Interviewer: The target is an anti-sigma factor antagonist from Flavobacteriales: MNLKFSTIIEGDCSIVMLSGKILSDGDIEGLSNHIDQLTNWKVIFDLSQLSHINSSGISVFVKTMTKCRINHGDLMITNPNKMISQLFEITKMNEVFTIQNSNEAALNQFK

The starting nanobody, numbered sequentially along its chain, is: EVQLVESGGGLVQAGGSLRLSCVASGIGASTDFMAWYRQPPGNERDWVATIVDDLVTYADSVKGRFTVSRDNAKNTLYLQMNSLEPEDTATYYCWDFDRNIWGQGTLVTVSS

Here is the predicted structure of the unmutated complex.
């Protein structure tokens, strides 16, 4: 298991901190199950400790975003490293996701 | 071991339509996270569209005219191009994100 995650609740927002790497479908299964159990639809994925993401990881991010928006919330992504940022730019996912420079910025935008 | 093969290019008059295909073959082939790019003659490769599962995003220059779809049974990604303009003249490539592989390209020429 190359991915670890933990969740902090701030008001009506869930901050899911990701660390490690997403290299295979097995790495994201636990995260996907955790997201299915969330009751807050204002969600922040904090990538400050995430070093790598693959297509399965991006797919889970898209599915989470869609689920949040259907429930009148949103998904925000914070703190992607340079490699992940370049990946978002090449795939144009930076135009799909709401990306913020900090968790504080994301929380303020949810207000 | 995955290979991408584009087809469906050709000569078409402005205002016309074409449908391009990208067949993904080999063990582990999928069309879940792919993109269409195009390279106009003498220019750099430009992004056209990206598909992630059921979400498709388009470049502003093609939005409303081009549509991406797929047939999972055939492992085939499609690019439906309508209302073609001479500026759409290019070699069109599909690209597999995880494997960082490109097809050979298929040439589209739009005449005025």
């Amino acid at each position: 298991m190359n991915l670890k995650f933990s969740t902090i609740i701030e008001g009506d927002c869930s901050i899911v901190m990701l660390s490690g790497k997403i290299l295979s479908d097995g790495d994201i299964e636990g995260l996907s199950n955790h997201i299915d159990q969330l009751t807050n639809w204002k969600v922040i994925f904090d990538l400050s400790q995430l070093s790598h993401i693959n297509s399965s990881g991006i797919s889970v991010f898209v599915k989470t975003m869609t689920k949040c928006r259907i429930n009148h919330g949103d998904l925000m992504i914070t703190n992607p490293n340079k490699m992940i940022s370049q990946l978002f730019e090449i795939t144009k996912m930076n135009e799909v996701f709401t990306i913020q420079n900090s968790n504080e910025a994301a929380l303020n935008q949810f207000k | 071991e995955v290979q991408l093969v584009e087809s469906g290019g050709g000569l078409v008059q402005a205002g016309g339509s074409l449908r391009l295909s990208c067949v993904a073959s080999g063990i582990g082939a999928s069309t879940d996270f792919m993109a269409w790019y195009r390279q106009p003659p003498g220019n750099e490769r430009d992004w056209v569209a990206t598909i992630v599962d059921d979400l498709v995003t388009y470049a502003d220059s093609v939005k409303g005219r081009f549509t991406v779809s797929r047939d999972n049974a055939k492992n085939t990604l499609y690019l439906q191009m309508n209302s073609l303009e001479p500026e759409d003249t290019a070699t069109y490539y599909c690209w597999d994100f995880d494997r960082n592989i490109w097809g050979q390209g298929t040439l589209v020429t739009v005449s005025s």

Designer: All structures and outcomes here are computed predictions, untested by experiment.

Interviewer: The first mutant is F33->I, in the binder's CDR1. What does F33 touch?

Designer: That is unclear, since the starting design has no reliable pose. The edit is a predicted gain, making this mutant the incumbent, our best design so far. I33 rests against target S55, I58 and T91, where a compact hydrophobic side chain may fit better than a ring.

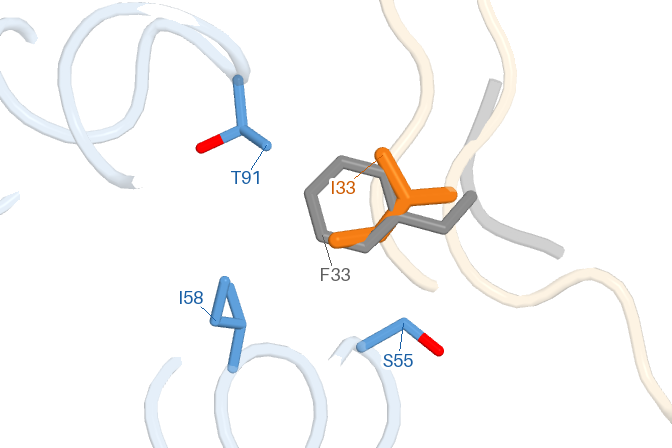
F33->I beside S55, I58 and T91, with the old side chain gray, the new one orange and target residues blue. Only one of the repeated predictions is pictured each time, with dashes for its possible hydrogen bonds; only those that persist from model to model count as bonds in the text.

Interviewer: What about W95->N with D98->Q, in CDR3?

Designer: W95 lies against target I90, while D98 hydrogen bonds to target S55, including its backbone. Predicted affinity is much lower, and no dependable pose remains. Losing either the aromatic surface or the charged hydrogen-bond acceptor could be responsible.

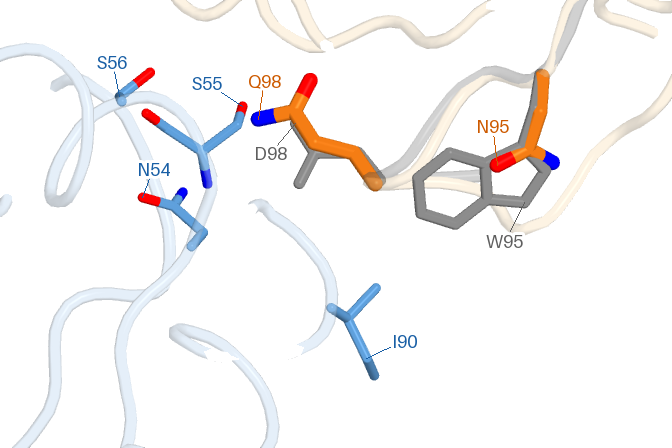
W95->N and D98->Q overlaid near target S55 and I90.

Interviewer: And T50->Y with F97->Y?

Designer: T50, in CDR2, touches target T91, and F97, in CDR3, meets target S55, I58, L87, I90 and T91. This is a far poorer predicted binder, with no settled placement. Either added bulk at 50 or a hydroxyl among hydrophobic neighbours at 97 might interfere.

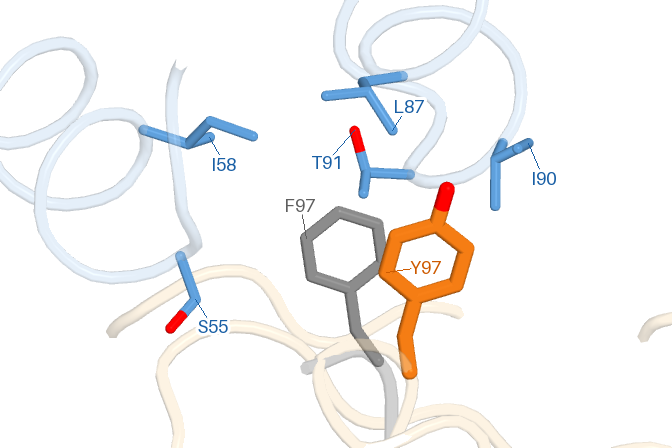
F97->Y overlaid among target S55, I58, L87, I90 and T91.

Interviewer: How does V52->L fare in CDR2?

Designer: V52 contacts target V62 and M93. The edit is a predicted loss, and the pose becomes uncertain. Leucine is also hydrophobic, so its longer shape may be awkward in this particular setting.

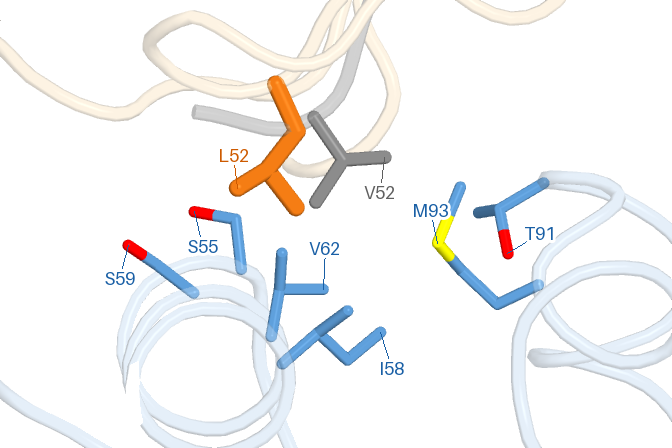
V52->L near target I58, V62 and M93.

Interviewer: Take D32->S together with T57->I.

Designer: D32, in CDR1, hydrogen bonds to target S56, and T57, in CDR2, touches target K92. The pair is expected to help, and both edits enter the incumbent. S32 bonds to target S55, while I57 reaches target M93 and V96 as well as K92. Binder D53 gains a hydrogen bond to target S59 but leaves K63, and binder L55 leaves target M93. Hydrophobic packing and rearranged hydrogen bonds could each contribute.

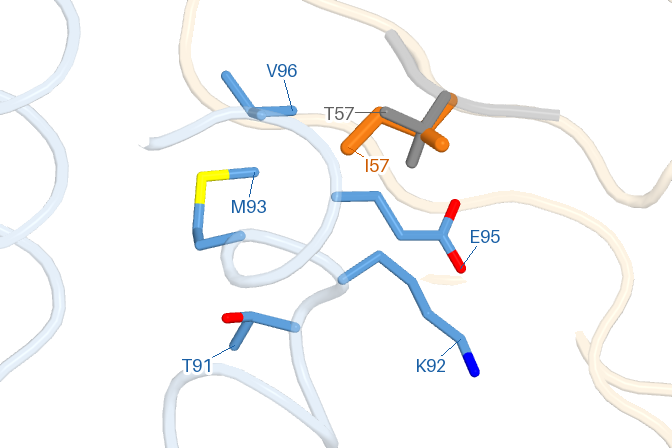
T57->I beside target K92, M93 and V96.

Interviewer: What happens with F97->G?

Designer: The ring sits against target S55, I58, L87 and T91. Removing it brings a large predicted loss and leaves no trustworthy pose. This incumbent apparently depends on that packing.

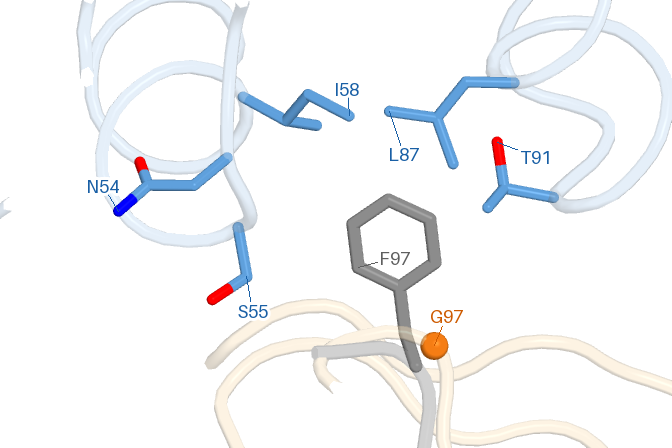
F97->G near target S55, I58, L87 and T91.

Interviewer: And D98->M?

Designer: D98 still nestles against target S55 and hydrogen bonds to it. Predicted affinity falls sharply, with the binder no longer placed reliably. Methionine cannot reproduce a carboxylate's hydrogen bonds, which suggests they anchor CDR3.

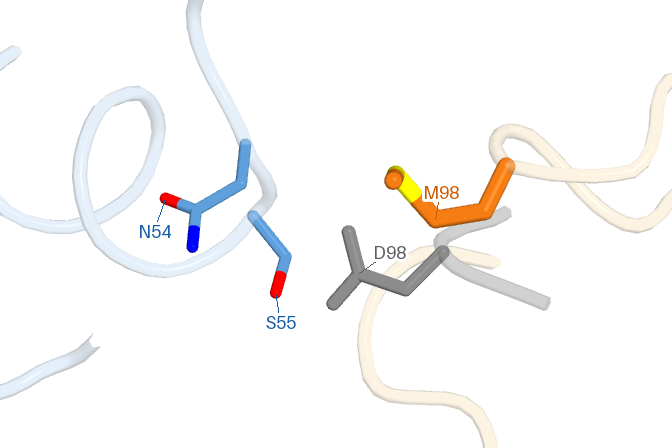
D98->M beside target N54 and S55.

Interviewer: What does L55->Q do in CDR2?

Designer: Binder L55 leans on target V62 and V96. The edit is expected to hurt badly. Q55 keeps V62 and hydrogen bonds to target T66, and binder V52 picks up V62, but the V96 contact goes. The new bond probably cannot repay putting an amide on a hydrophobic patch.

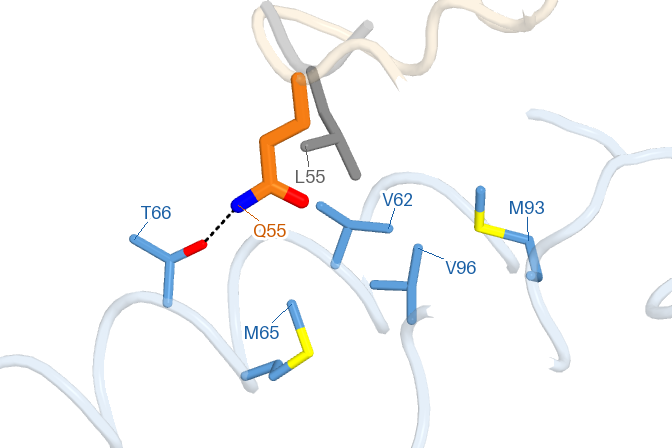
L55->Q near target V62, T66 and V96.

Interviewer: Suppose V52->L is combined with I57->K.

Designer: V52 now touches target M93, and I57 meets target K92, M93 and V96. The mutant is a better predicted binder and takes over as incumbent. L52 settles against target I58 and S59, while K57 stays by K92 and forms a salt bridge with target E95. The binder's I33 backbone also bonds to target S55, its L55 regains M93, and its F97 reaches N54. Leucine alone was a predicted loss earlier, so either the salt bridge outweighs a cost or the changed surroundings now suit it.

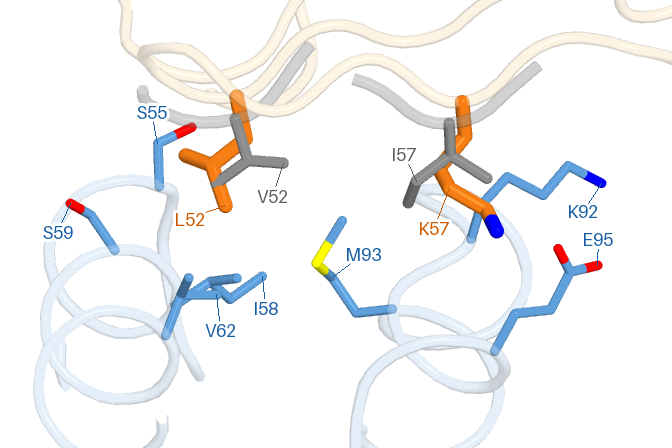
V52->L and I57->K with target I58, S59, K92 and E95.

Interviewer: How about I33->V with T50->I?

Designer: I33 contacts target S55, I58 and T91, including that backbone bond, whereas T50 only grazes target T91 and K92. The result is a much poorer predicted binder. It docks differently, with I50 on target I90 and V33 making no lasting contact. Shortening 33 or replacing the hydroxyl at 50 could each upset the fit.

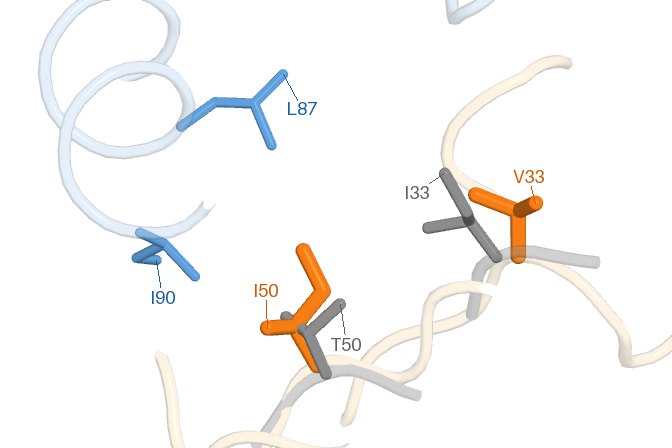
I33->V and T50->I near target L87 and I90, with the old binder overlaid on the new pose.

Interviewer: And T31->L in CDR1?

Designer: T31 has no consistent contact with the target. The edit gives a large predicted loss. L31 makes no stable contact either, but the I33 backbone bond disappears and K57 loses its packing against target K92 and E95, although T50 gains T91. The effect seems indirect, perhaps through loop shape.

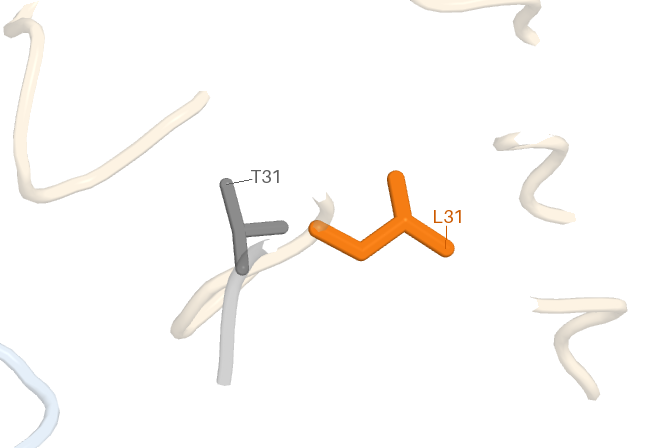
T31->L, with no target residue close enough to draw.

Interviewer: What does F97->G do in the current incumbent?

Designer: Here F97 touches target N54, L87 and T91. Predicted affinity is higher, so G97 is carried forward. Glycine makes no persistent contact, but binder I33 reaches target M93, and binder Y37 and T50 hydrogen bond to the backbones of target I90 and T91, respectively. With L52 now covering I58, the ring may have become dispensable, and its removal may let the neighbours settle closer. The same edit has opposite outcomes in different backgrounds.

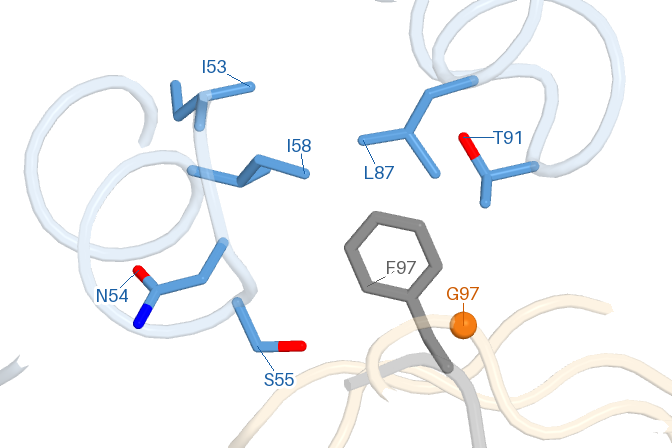
F97->G near target N54, I58, L87 and T91.

Interviewer: Consider I33->L with D53->A.

Designer: I33 meets target S55, T91 and M93, and D53, in CDR2, hydrogen bonds to target S59. Together the edits are expected to hurt considerably. L33 loses M93 and the backbone bond to S55, and A53 merely brushes S59, though binder L52 gains S55. Either lost hydrogen bond could matter.

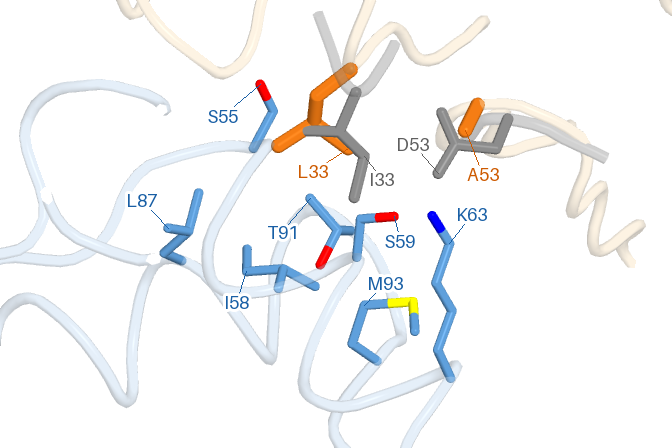
I33->L and D53->A near target S55, S59, T91 and M93.

Interviewer: What about I33->A with T50->L?

Designer: I33 holds those same contacts, and T50 sits on target T91, bonding to its backbone. There is a steep predicted loss, and no convincing pose emerges. Alanine offers less packing surface and leucine has no hydroxyl, but their effects cannot be separated.

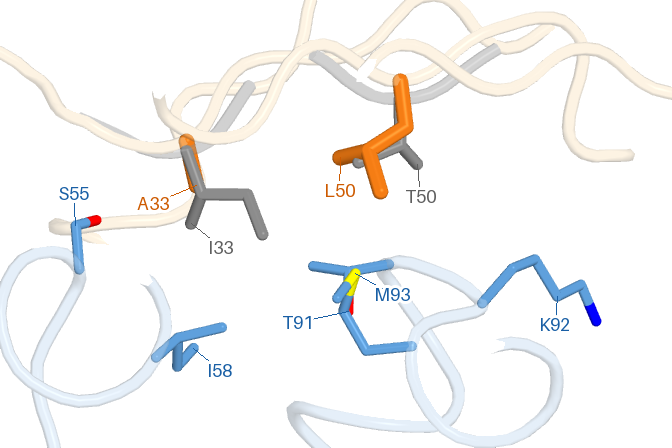
I33->A and T50->L overlaid near target S55, T91 and M93.

Interviewer: And L52->I with D53->G?

Designer: L52 lies on target I58 and S59, with D53 bonding to S59. This mutant is a far poorer predicted binder whose placement is uncertain. Glycine removes the bonding side chain and may loosen CDR2, while isoleucine's branching could also disturb the fit.

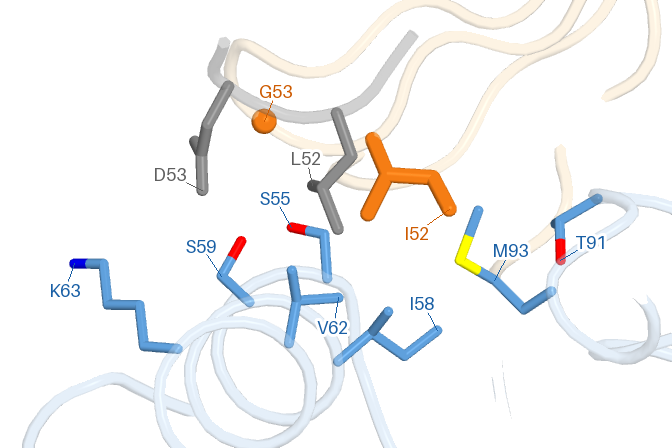
L52->I and D53->G beside target I58 and S59.

Interviewer: How does T31->D turn out?

Designer: T31 just skims target S55. The edit yields a predicted gain and joins the incumbent. D31 likewise only skims S55, so contacts do not explain the result. Given the leucine mutant, this peripheral site may prefer a polar side chain.

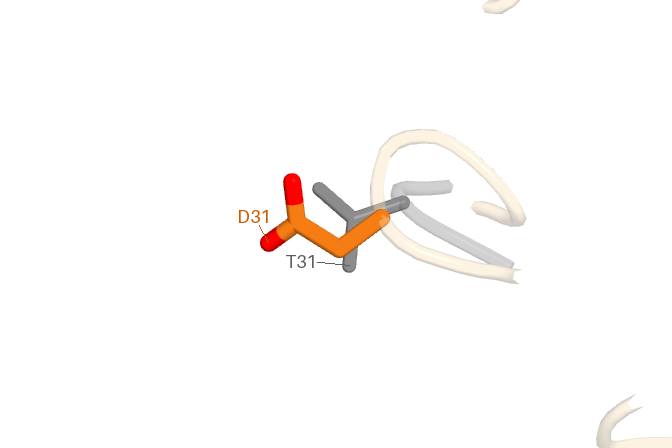
T31->D, with no target residue close enough to draw.

Interviewer: Take I33->T with W95->L.

Designer: I33 touches target S55, I58, T91 and M93, while binder W95 spans target L87, I90 and T91. Predicted affinity is far lower. T33 adds a hydrogen bond to S55 but loses I58 and M93, and L95 keeps only I90. Binder K57 also leaves target K92, while binder D98 gains N54. Reduced hydrophobic coverage at either edited site is a plausible cause.

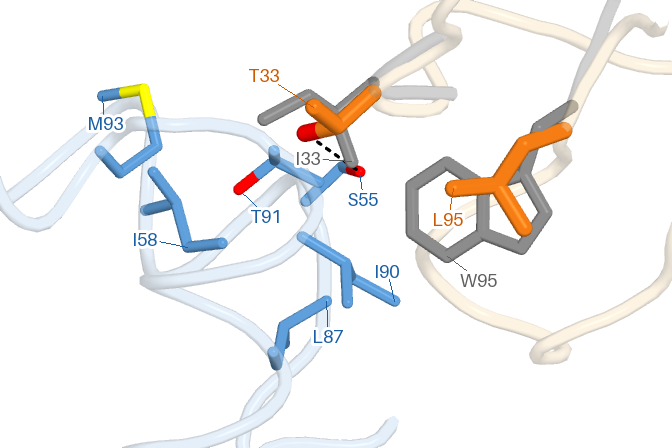
I33->T and W95->L among target S55, I58, L87, I90 and M93.

Interviewer: And W95->R by itself?

Designer: The tryptophan covers target L87, I90 and T91. Replacing it is expected to hurt greatly. R95 retains only I90, which binder Y37 and W102 stop packing against, and new contacts from binder L55 to target V96 and binder D98 to N54 do not compensate. The broad ring probably supports a hydrophobic cluster that flexible, charged arginine cannot.

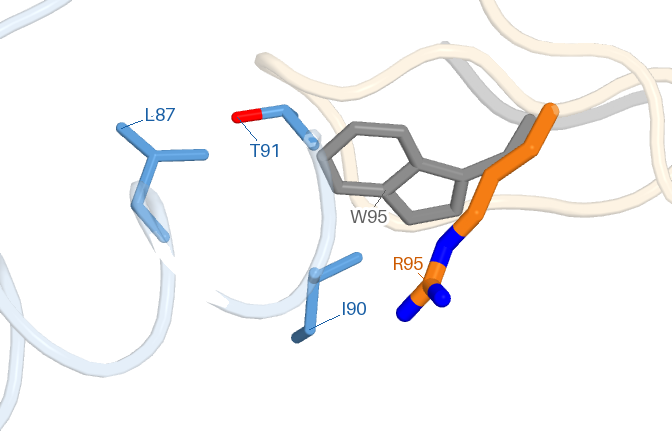
W95->R beside target L87, I90 and T91.

Interviewer: What about D31->T with S32->D?

Designer: Both binder residues only lightly touch target S55. The pair produces a heavy predicted loss, with no well-defined pose. The previous incumbent docked with T31 and differs from this mutant only at 32, which implicates D32 in this background, though the contacts do not show why.

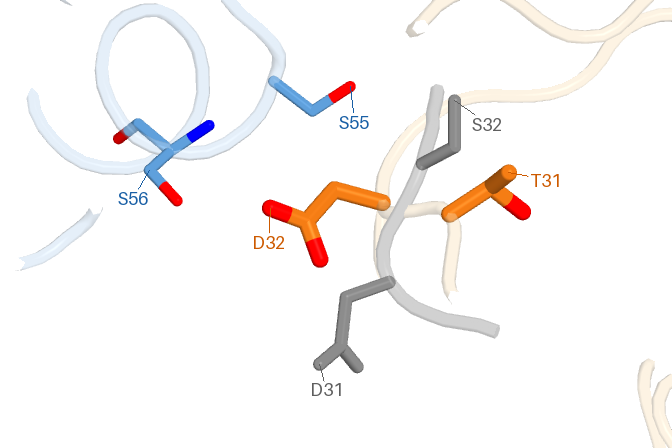
D31->T and S32->D overlaid near target S55 and S56.

Interviewer: Which design is best overall?

Designer: The incumbent carrying T31->D, D32->S, F33->I, V52->L, T57->K (by way of isoleucine) and F97->G. It is a far better predicted binder than the start, with a confidently modelled interface: EVQLVESGGGLVQAGGSLRLSCVASGIGASDSIMAWYRQPPGNERDWVATILDDLVKYADSVKGRFTVSRDNAKNTLYLQMNSLEPEDTATYYCWDGDRNIWGQGTLVTVSS

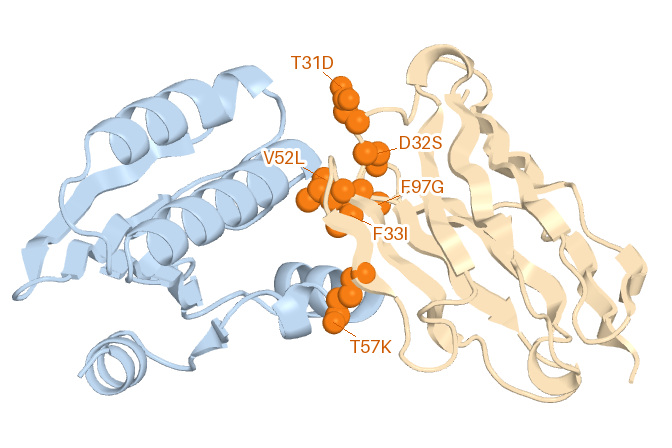
The final complex, with the target pale blue, the binder pale orange and side chains that differ from the start as orange spheres.

Interviewer: What does this target want from a binder?

Designer: The predictions favor hydrophobic coverage of its helical face. Binder I33 meets target I58, T91 and M93, L52 meets I58, and L55 meets M93. Binder W95 spans target L87, I90 and T91, with framework Y37 and W102 on I90 and W47 on K92.

They also favor specific polar partners: binder D98 and the I33 backbone for target S55, D53 for S59, Y37 and T50 for the I90 and T91 backbones, and K57 for E95. Aspartate at binder 31 and serine at 32 are preferred despite little direct contact, and glycine at 97 is favored only in the background containing L52 and K57.

The predictions argue against leucine at binder 31, glutamine at 55, arginine at 95 and methionine at 98. Moving away from I33, T50 or D53 also looks risky, although those substitutions all came paired with other edits.